The target was the cytochrome c biogenesis protein of Variovorax paradoxus.

Target sequence: MMLQRLAKGIQSPLCKRFARRQILTAVAGSFISWTAVHKPACAESLLETFFKRRAADDFLPPEKAFRLRIFPSGRTSLTAVLEPSPGYYLYRDRIQFSVIDSPGVSIRSATLPKGEAKKDPNFGWTDVFRKTVEVPLELDRTASARKVKVRAIYQGCEEKRGVCYPPTTAEFILDLPNSS

Starting minibinder sequence: QDFEKYFDEDGNARPEYPEDVLQMYLKLQLFLKETAGGGISPEERAELKEIYPFMFDALMRAQQ

The two are predicted to dock like this:
Amino acid sequence: MMLQRLAKGIQSPLCKRFARRQILTAVAGSFISWTAVHKPACAESLLETFFKRRAADDFLPPEKAFRLRIFPSGRTSLTAVLEPSPGYYLYRDRIQFSVIDSPGVSIRSATLPKGEAKKDPNFGWTDVFRKTVEVPLELDRTASARKVKVRAIYQGCEEKRGVCYPPTTAEFILDLPNSS
Amino acid sequence: QDFEKYFDEDGNARPEYPEDVLQMYLKLQLFLKETAGGGISPEERAELKEIYPFMFDALMRAQQ
């Protein structure tokens, strides 16, 4: 019995591997009715047990953990406002803005303020934002441009549990003020 | 659970992923941190990588 011989410390992946193997071979036909009846109650994988015990410990969705707003702040300027929730922080060096699908508009500069230096378990010494940060975006804009689509990419972590979100992308369509 | 369709080859999340996929990604990080050094052997880590290769790679990039 392979599970018994691998019992110490290797239960969750091997149990899922056996279940994955049985699902793959069930396409061969003769095992489908057998596997449907005899689904093994392996000591549910470490991962499945962990998720069941942690179901009430959900993380904030990224739009609540890291609130982002972008608005026009002048004829050729936008302001992006990033607000990490309490207990969250953003990596300064992982914040990026770009213009997409917007003829006649480009970003000339995005000015990130100075962050706080942090010895981060994931990236070593890095600059972070724990408080609201405003980022002026200066645009190059032709007189005929009336709209801009801005793409923002950002990444942050929850500090208490030390868990980092994947990079998050948000897109904004904004009306540009008249160039007169 | 087909996690790989929500992450690119560099480990970046694609623009739209379900909330349960995000929760699984974050909770797997916590699981790995709680089991590091004592809870999961190098052999078990290698087998997790074999079973969930895109999620494992994404987690490694997020922690580098």

All structures and outcomes below were computed predictions, not measurements.

The first design carried Glu50Ala, at a position in the binder's third helix with no steady target contact. With this edit introduced, binding was predicted to stay about the same. The pose shifted, but alanine found no partner either, and the edit was dropped.

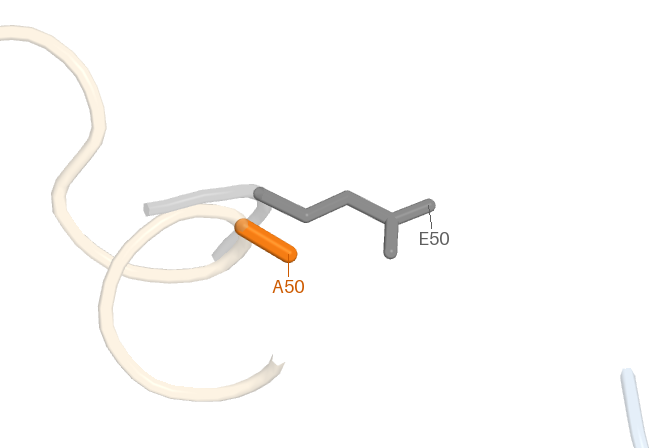
Glu50Ala, with the old binder overlaid on the new pose, the old side chain gray and the new one orange; target residues, blue elsewhere, are too distant to appear. Only one of the repeated predictions is pictured each time, with dashes for its possible hydrogen bonds; the discussion ignores those that don't recur across predictions.

Gln1Asn shortened the binder's first residue, which also lacked a stable contact. It left an equally good binder in the prediction and was not kept. Asparagine likewise stayed free of the target.

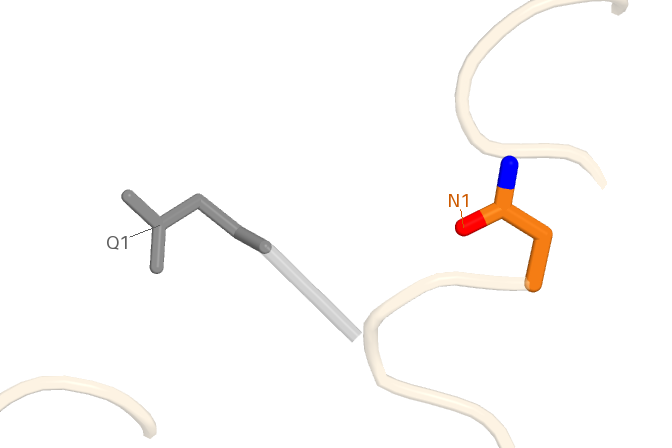
Gln1Asn, with the old binder overlaid on the new pose and no target residue nearby.

Lys27Val and Leu28Phe came together in the second helix. Both old residues touched target Phe51, and Lys27 also lay against target Arg54 and Phe59, hydrogen-bonded to the Arg54 backbone and formed a salt bridge with Asp58. As long as both edits were included, the binder was expected to fall far short of the starting design. It could not be placed reliably on the target, and the pair was discarded. Loss of lysine's polar bonds or crowding by the new ring may have been responsible.

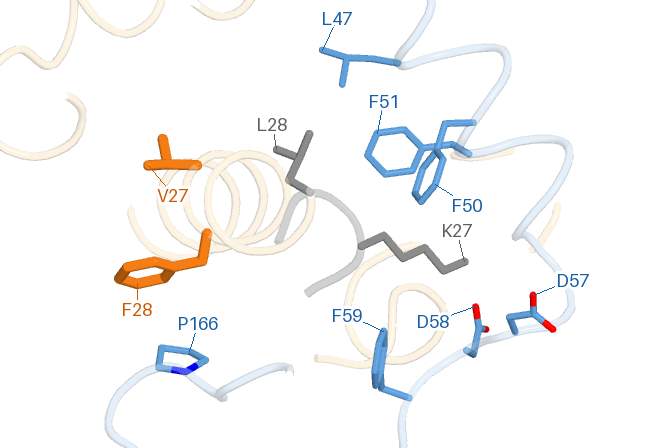
Lys27Val and Leu28Phe, overlaid on the earlier pose near target Phe50, Phe51, Asp58 and Phe59.

Tyr17Met replaced a second-helix ring that grazed target Pro62, Pro166 and Thr168. Once it was introduced, predicted binding improved, making this the best design so far. Methionine only brushed Pro166, while binder Lys27 now packed against target Asp58. A slimmer, flexible side chain perhaps let the helix settle differently.

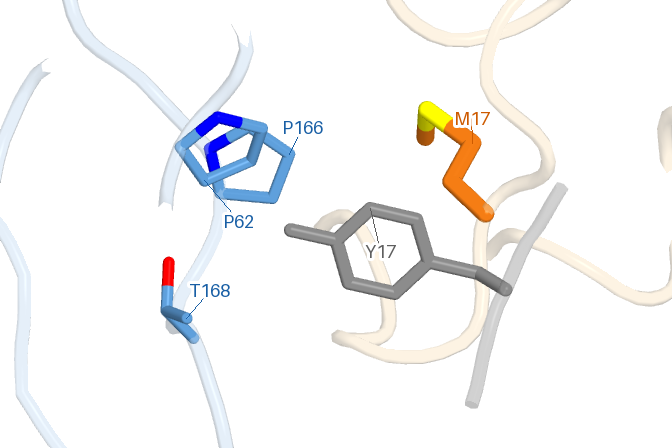
Tyr17Met beside target Pro62, Pro166 and Thr168.

Tyr25Trp and Phe31Leu altered second-helix residues resting on target Pro166 and Phe50, respectively. They left a stronger predicted binder and were both carried forward. Each kept its partner, but in the shifted pose binder Phe7 reached target Pro166, binder Asn12 met target Ile153, and binder Ala13 formed a backbone hydrogen bond with target Pro167. These additions may explain the gain, which could not be assigned to either edit.

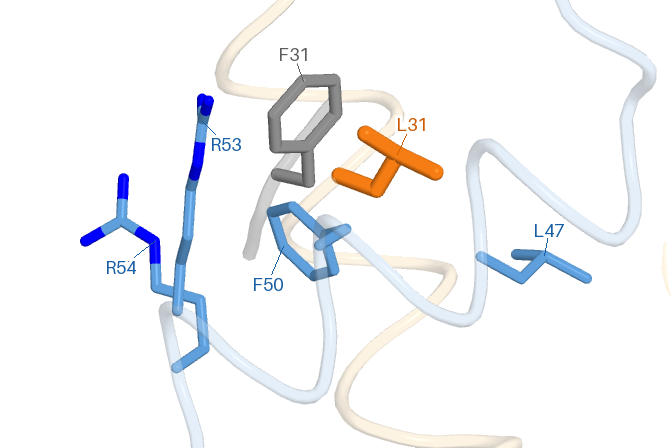
Phe31Leu beside target Leu47, Phe50, Arg53 and Arg54.

Pro18Val changed a residue early in the second helix that had no lasting target contact. With it included, the binder was predicted to outbind the best design so far by a wide margin, and it took that design's place. Valine made no steady contact either. However, binder Trp25 gained target Tyr165 and binder Lys33 bonded to the backbone of target Arg161, while binder Phe7, Asn12 and Ala13 lost packing contacts. Removing proline's backbone constraint plausibly reseated the helix.

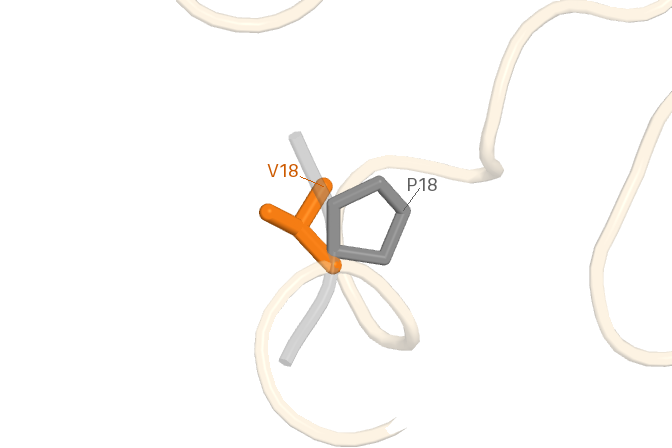
Pro18Val, with no target residue close enough to show.

Glu9Lys, in a loop, and Leu48Ile, in the third helix, replaced residues that then held no steady contact. When they were introduced, modelled binding hardly changed, and neither was retained. Lys9 stayed free and Ile48 reached target Phe50, a gain possibly offset by binder Lys27 leaving target Phe51.

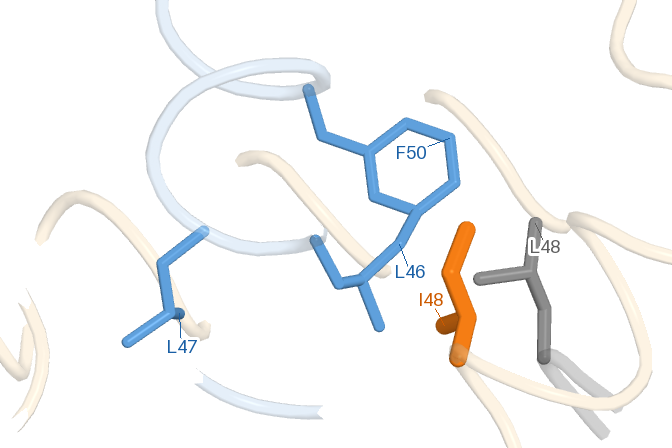
Leu48Ile beside target Leu46, Leu47 and Phe50.

Asp10Asn and Leu31Phe changed a loop residue touching target Gln4 and the leucine lying on target Phe50. The pair left predicted affinity about level and was set aside. Asn10 lost the loop contact, whereas Phe31 touched both target Phe50 and Arg54, suggesting that either hydrophobic side chain could serve at position 31.

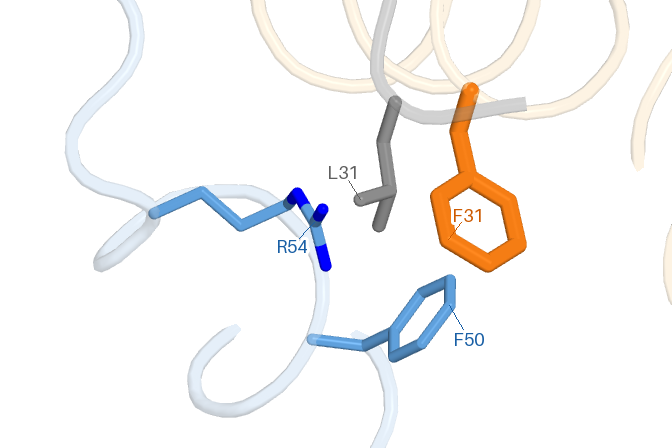
Leu31Phe beside target Phe50 and Arg54.

Glu9Asp was paired with Gln63Tyr. Glu9 had no regular partner, but Gln63, near the end of the third helix, hydrogen-bonded to the backbone of target Pro167 and Thr169 and rested on Thr168. With both included, the binder was expected to underperform the best design so far, and they were rejected. Asp9 remained free, and Tyr63 lay against target Pro62 instead. The lost bonds were the likelier cause, since tyrosine cannot reproduce the geometry of an amide's donor and acceptor.

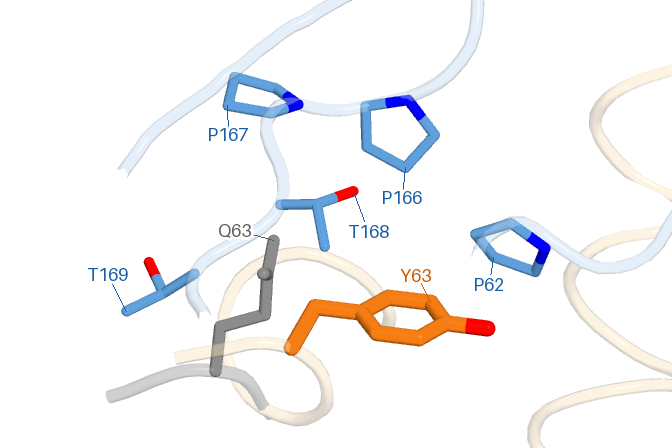
Gln63Tyr among target Pro62, Pro166, Pro167, Thr168 and Thr169.

Trp25Tyr restored the original residue where tryptophan covered target Tyr165 and Pro166. On its introduction, computed binding stayed about the same, so tryptophan remained. Tyrosine held only Pro166, implying that a ring against this proline was sufficient in this background.

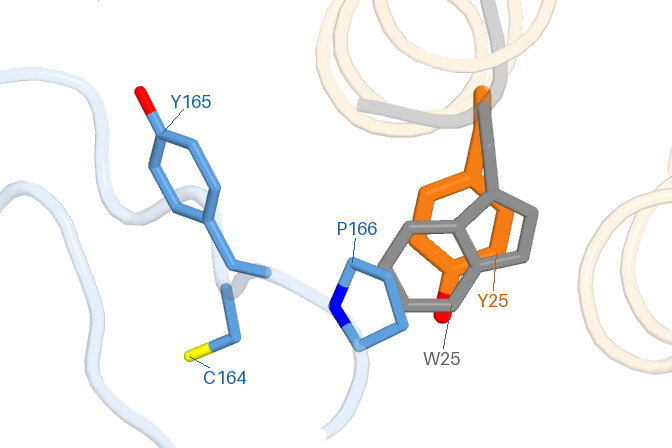
Trp25Tyr beside target Cys164, Tyr165 and Pro166.

Gln1Asn recurred, now with the glutamine lightly touching target Glu44 and Glu48. It left a binder of similar predicted strength and was not adopted. Asparagine grazed only Glu44, and such faint terminal contacts probably contributed little.

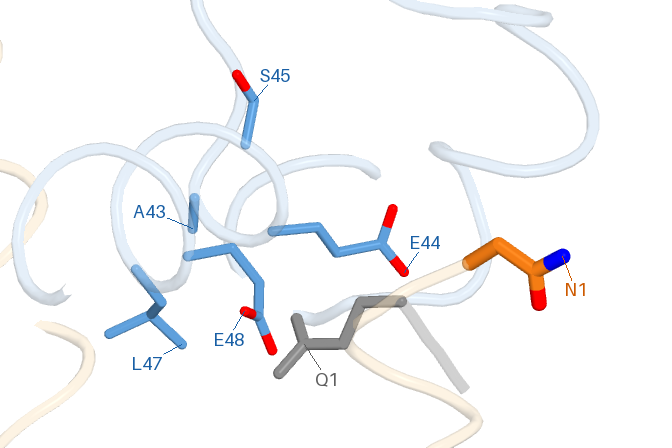
Gln1Asn near target Ala43, Glu44 and Glu48.

Leu30Ile and Ile51Leu exchanged isomers in the second and third helices. Leu30 had sat against target Arg161 and Val163, and Ile51 against target Ile10. As long as both were present, the binder was predicted to trail the best design so far badly, and neither was kept. Ile30 added target Phe59 and Leu51 moved to target Ala43, while binder Lys33 lost its bond to target Arg161 and binder Phe56 left target Pro166. Altered branching at either site may have disturbed the fit of the helices.

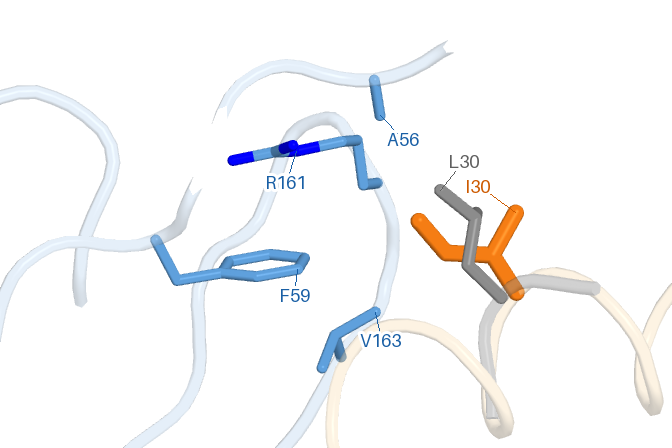
Leu30Ile among target Ala56, Phe59, Arg161 and Val163.

Gln29Ile replaced a second-helix residue that touched target Val163 and hydrogen-bonded to the backbone of Cys164. When it was introduced, predicted binding weakened sharply, so glutamine stayed. No reliable pose emerged. Isoleucine's side chain cannot form hydrogen bonds, which suggested that the amide had anchored the helix to the target backbone.

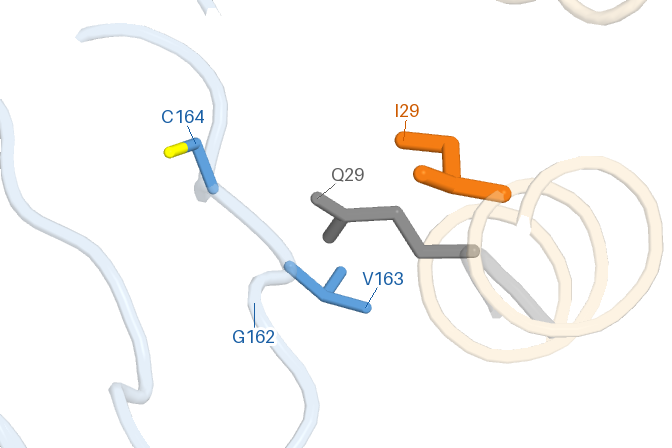
Gln29Ile beside target Gly162, Val163 and Cys164.

Glu9Ser and Glu47Lys removed the free loop glutamate and a third-helix glutamate that touched target Leu14 and formed a salt bridge with Arg17. They left an equally good binder by prediction and were not carried forward. Ser9 brushed target Gln4 and Lys47 settled on target Cys42, so the salt bridge appeared dispensable.

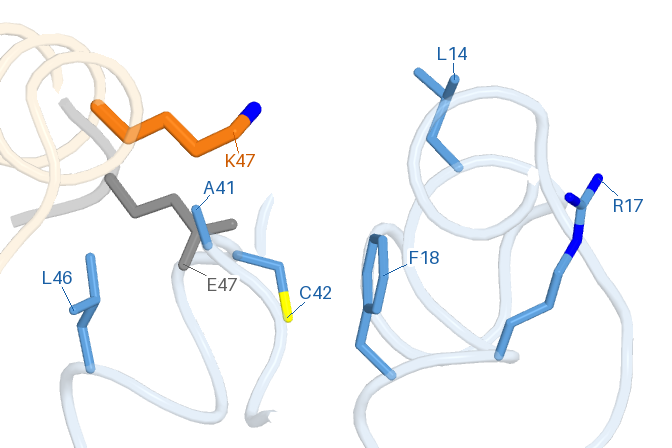
Glu47Lys near target Leu14, Arg17 and Cys42.

Lys27Gln came with Leu59Ala. Lys27 had lain across target Phe51, Asp58 and Phe59, pairing its charge with Asp58, while Leu59 in the third helix only skimmed target Pro166. With these edits included, the binder was expected to bind less well than the best design so far, and both were dropped. Gln27 touched target Arg54 and Phe59 without a salt bridge. Ala59 still skimmed Pro166, but binder Phe56 lost target Pro166 and Pro167. Either the missing charge or the looser third-helix packing could have accounted for the decline.

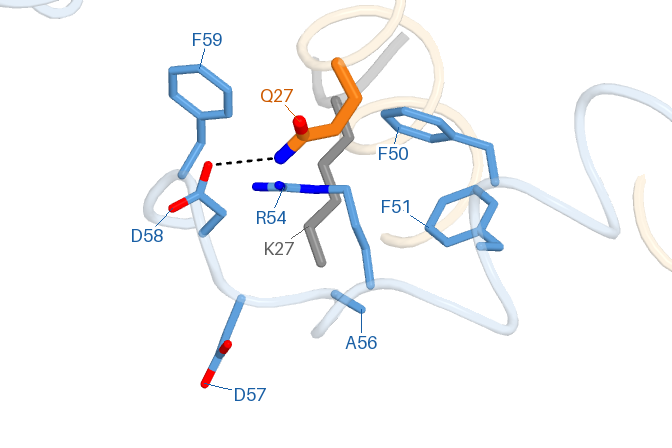
Lys27Gln among target Phe51, Arg54, Asp58 and Phe59.

Glu9Arg reversed the charge of the unengaged loop residue. After its introduction, modelled binding was much the same, and glutamate was retained. Arginine found no steady partner, consistent with a position indifferent to charge.

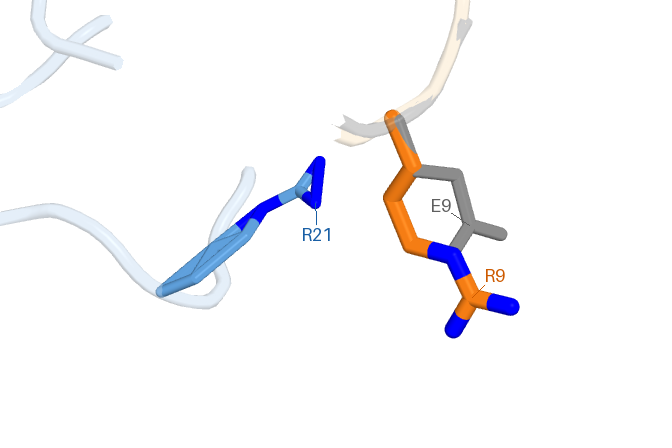
Glu9Arg near target Arg21, with the old binder overlaid on the new pose.

Glu43Arg and Pro53Ala both fell in the third helix, where Glu43 faintly touched target Arg17 and Lys39 and Pro53 had no stable contact. They left a stronger predicted binder and were kept. Neither new residue held the target, and binder Lys33 lost its bond to target Arg161, so the contacts did not explain the gain. Alanine may have suited the helix better than proline, but it was not tested alone.

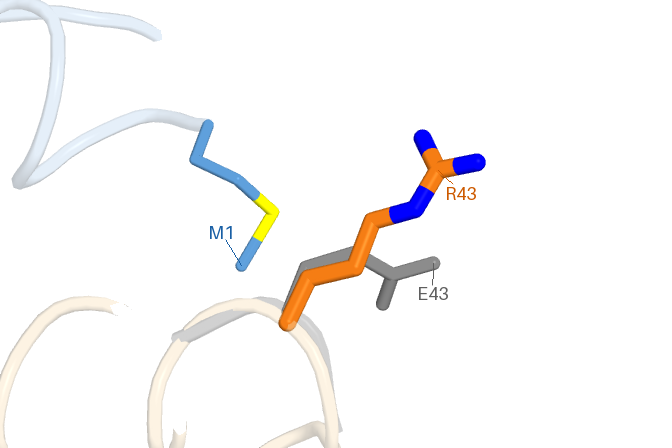
Glu43Arg near target Met1, with the old binder overlaid on the new pose.

This design was the best overall, combining Tyr17Met, Pro18Val, Tyr25Trp, Phe31Leu, Glu43Arg and Pro53Ala. Its interface was modelled with confidence, and it was predicted to bind far better than the starting design.

Final sequence: QDFEKYFDEDGNARPEMVEDVLQMWLKLQLLLKETAGGGISPRERAELKEIYAFMFDALMRAQQ

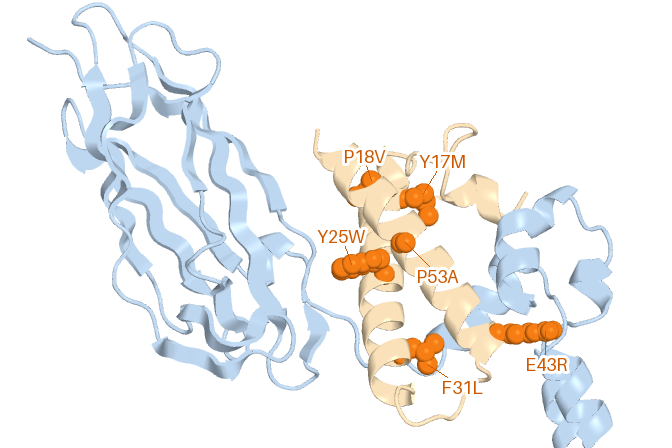
The final complex, with the target pale blue, the binder pale orange and the side chains that differ from the start as orange spheres.

For this target, the predictions favored a second helix presenting hydrophobic side chains: Leu22, Leu26, Leu30 and an aromatic residue at 25 against target Phe59, Pro62 and the Arg161 to Pro166 stretch, with Met24 and leucine or phenylalanine at 31 against target Phe51 and Phe50. Binder Phe56 and Met60 extended this packing to target Pro167. The favored polar residues were glutamines at 29 and 63, bonding to the target backbone, and lysine at 27, opposite target Asp58. Binder Glu34 paired with target Arg54 but was never varied.

Designs that replaced helical prolines gained predicted affinity without direct contact at those sites, whereas binder positions 1 and 9 offered little. The predictions argued most directly against giving up the amide at 29 and, from paired edits, against replacing Lys27 or Gln63 or treating leucine and isoleucine as interchangeable at 30 and 51.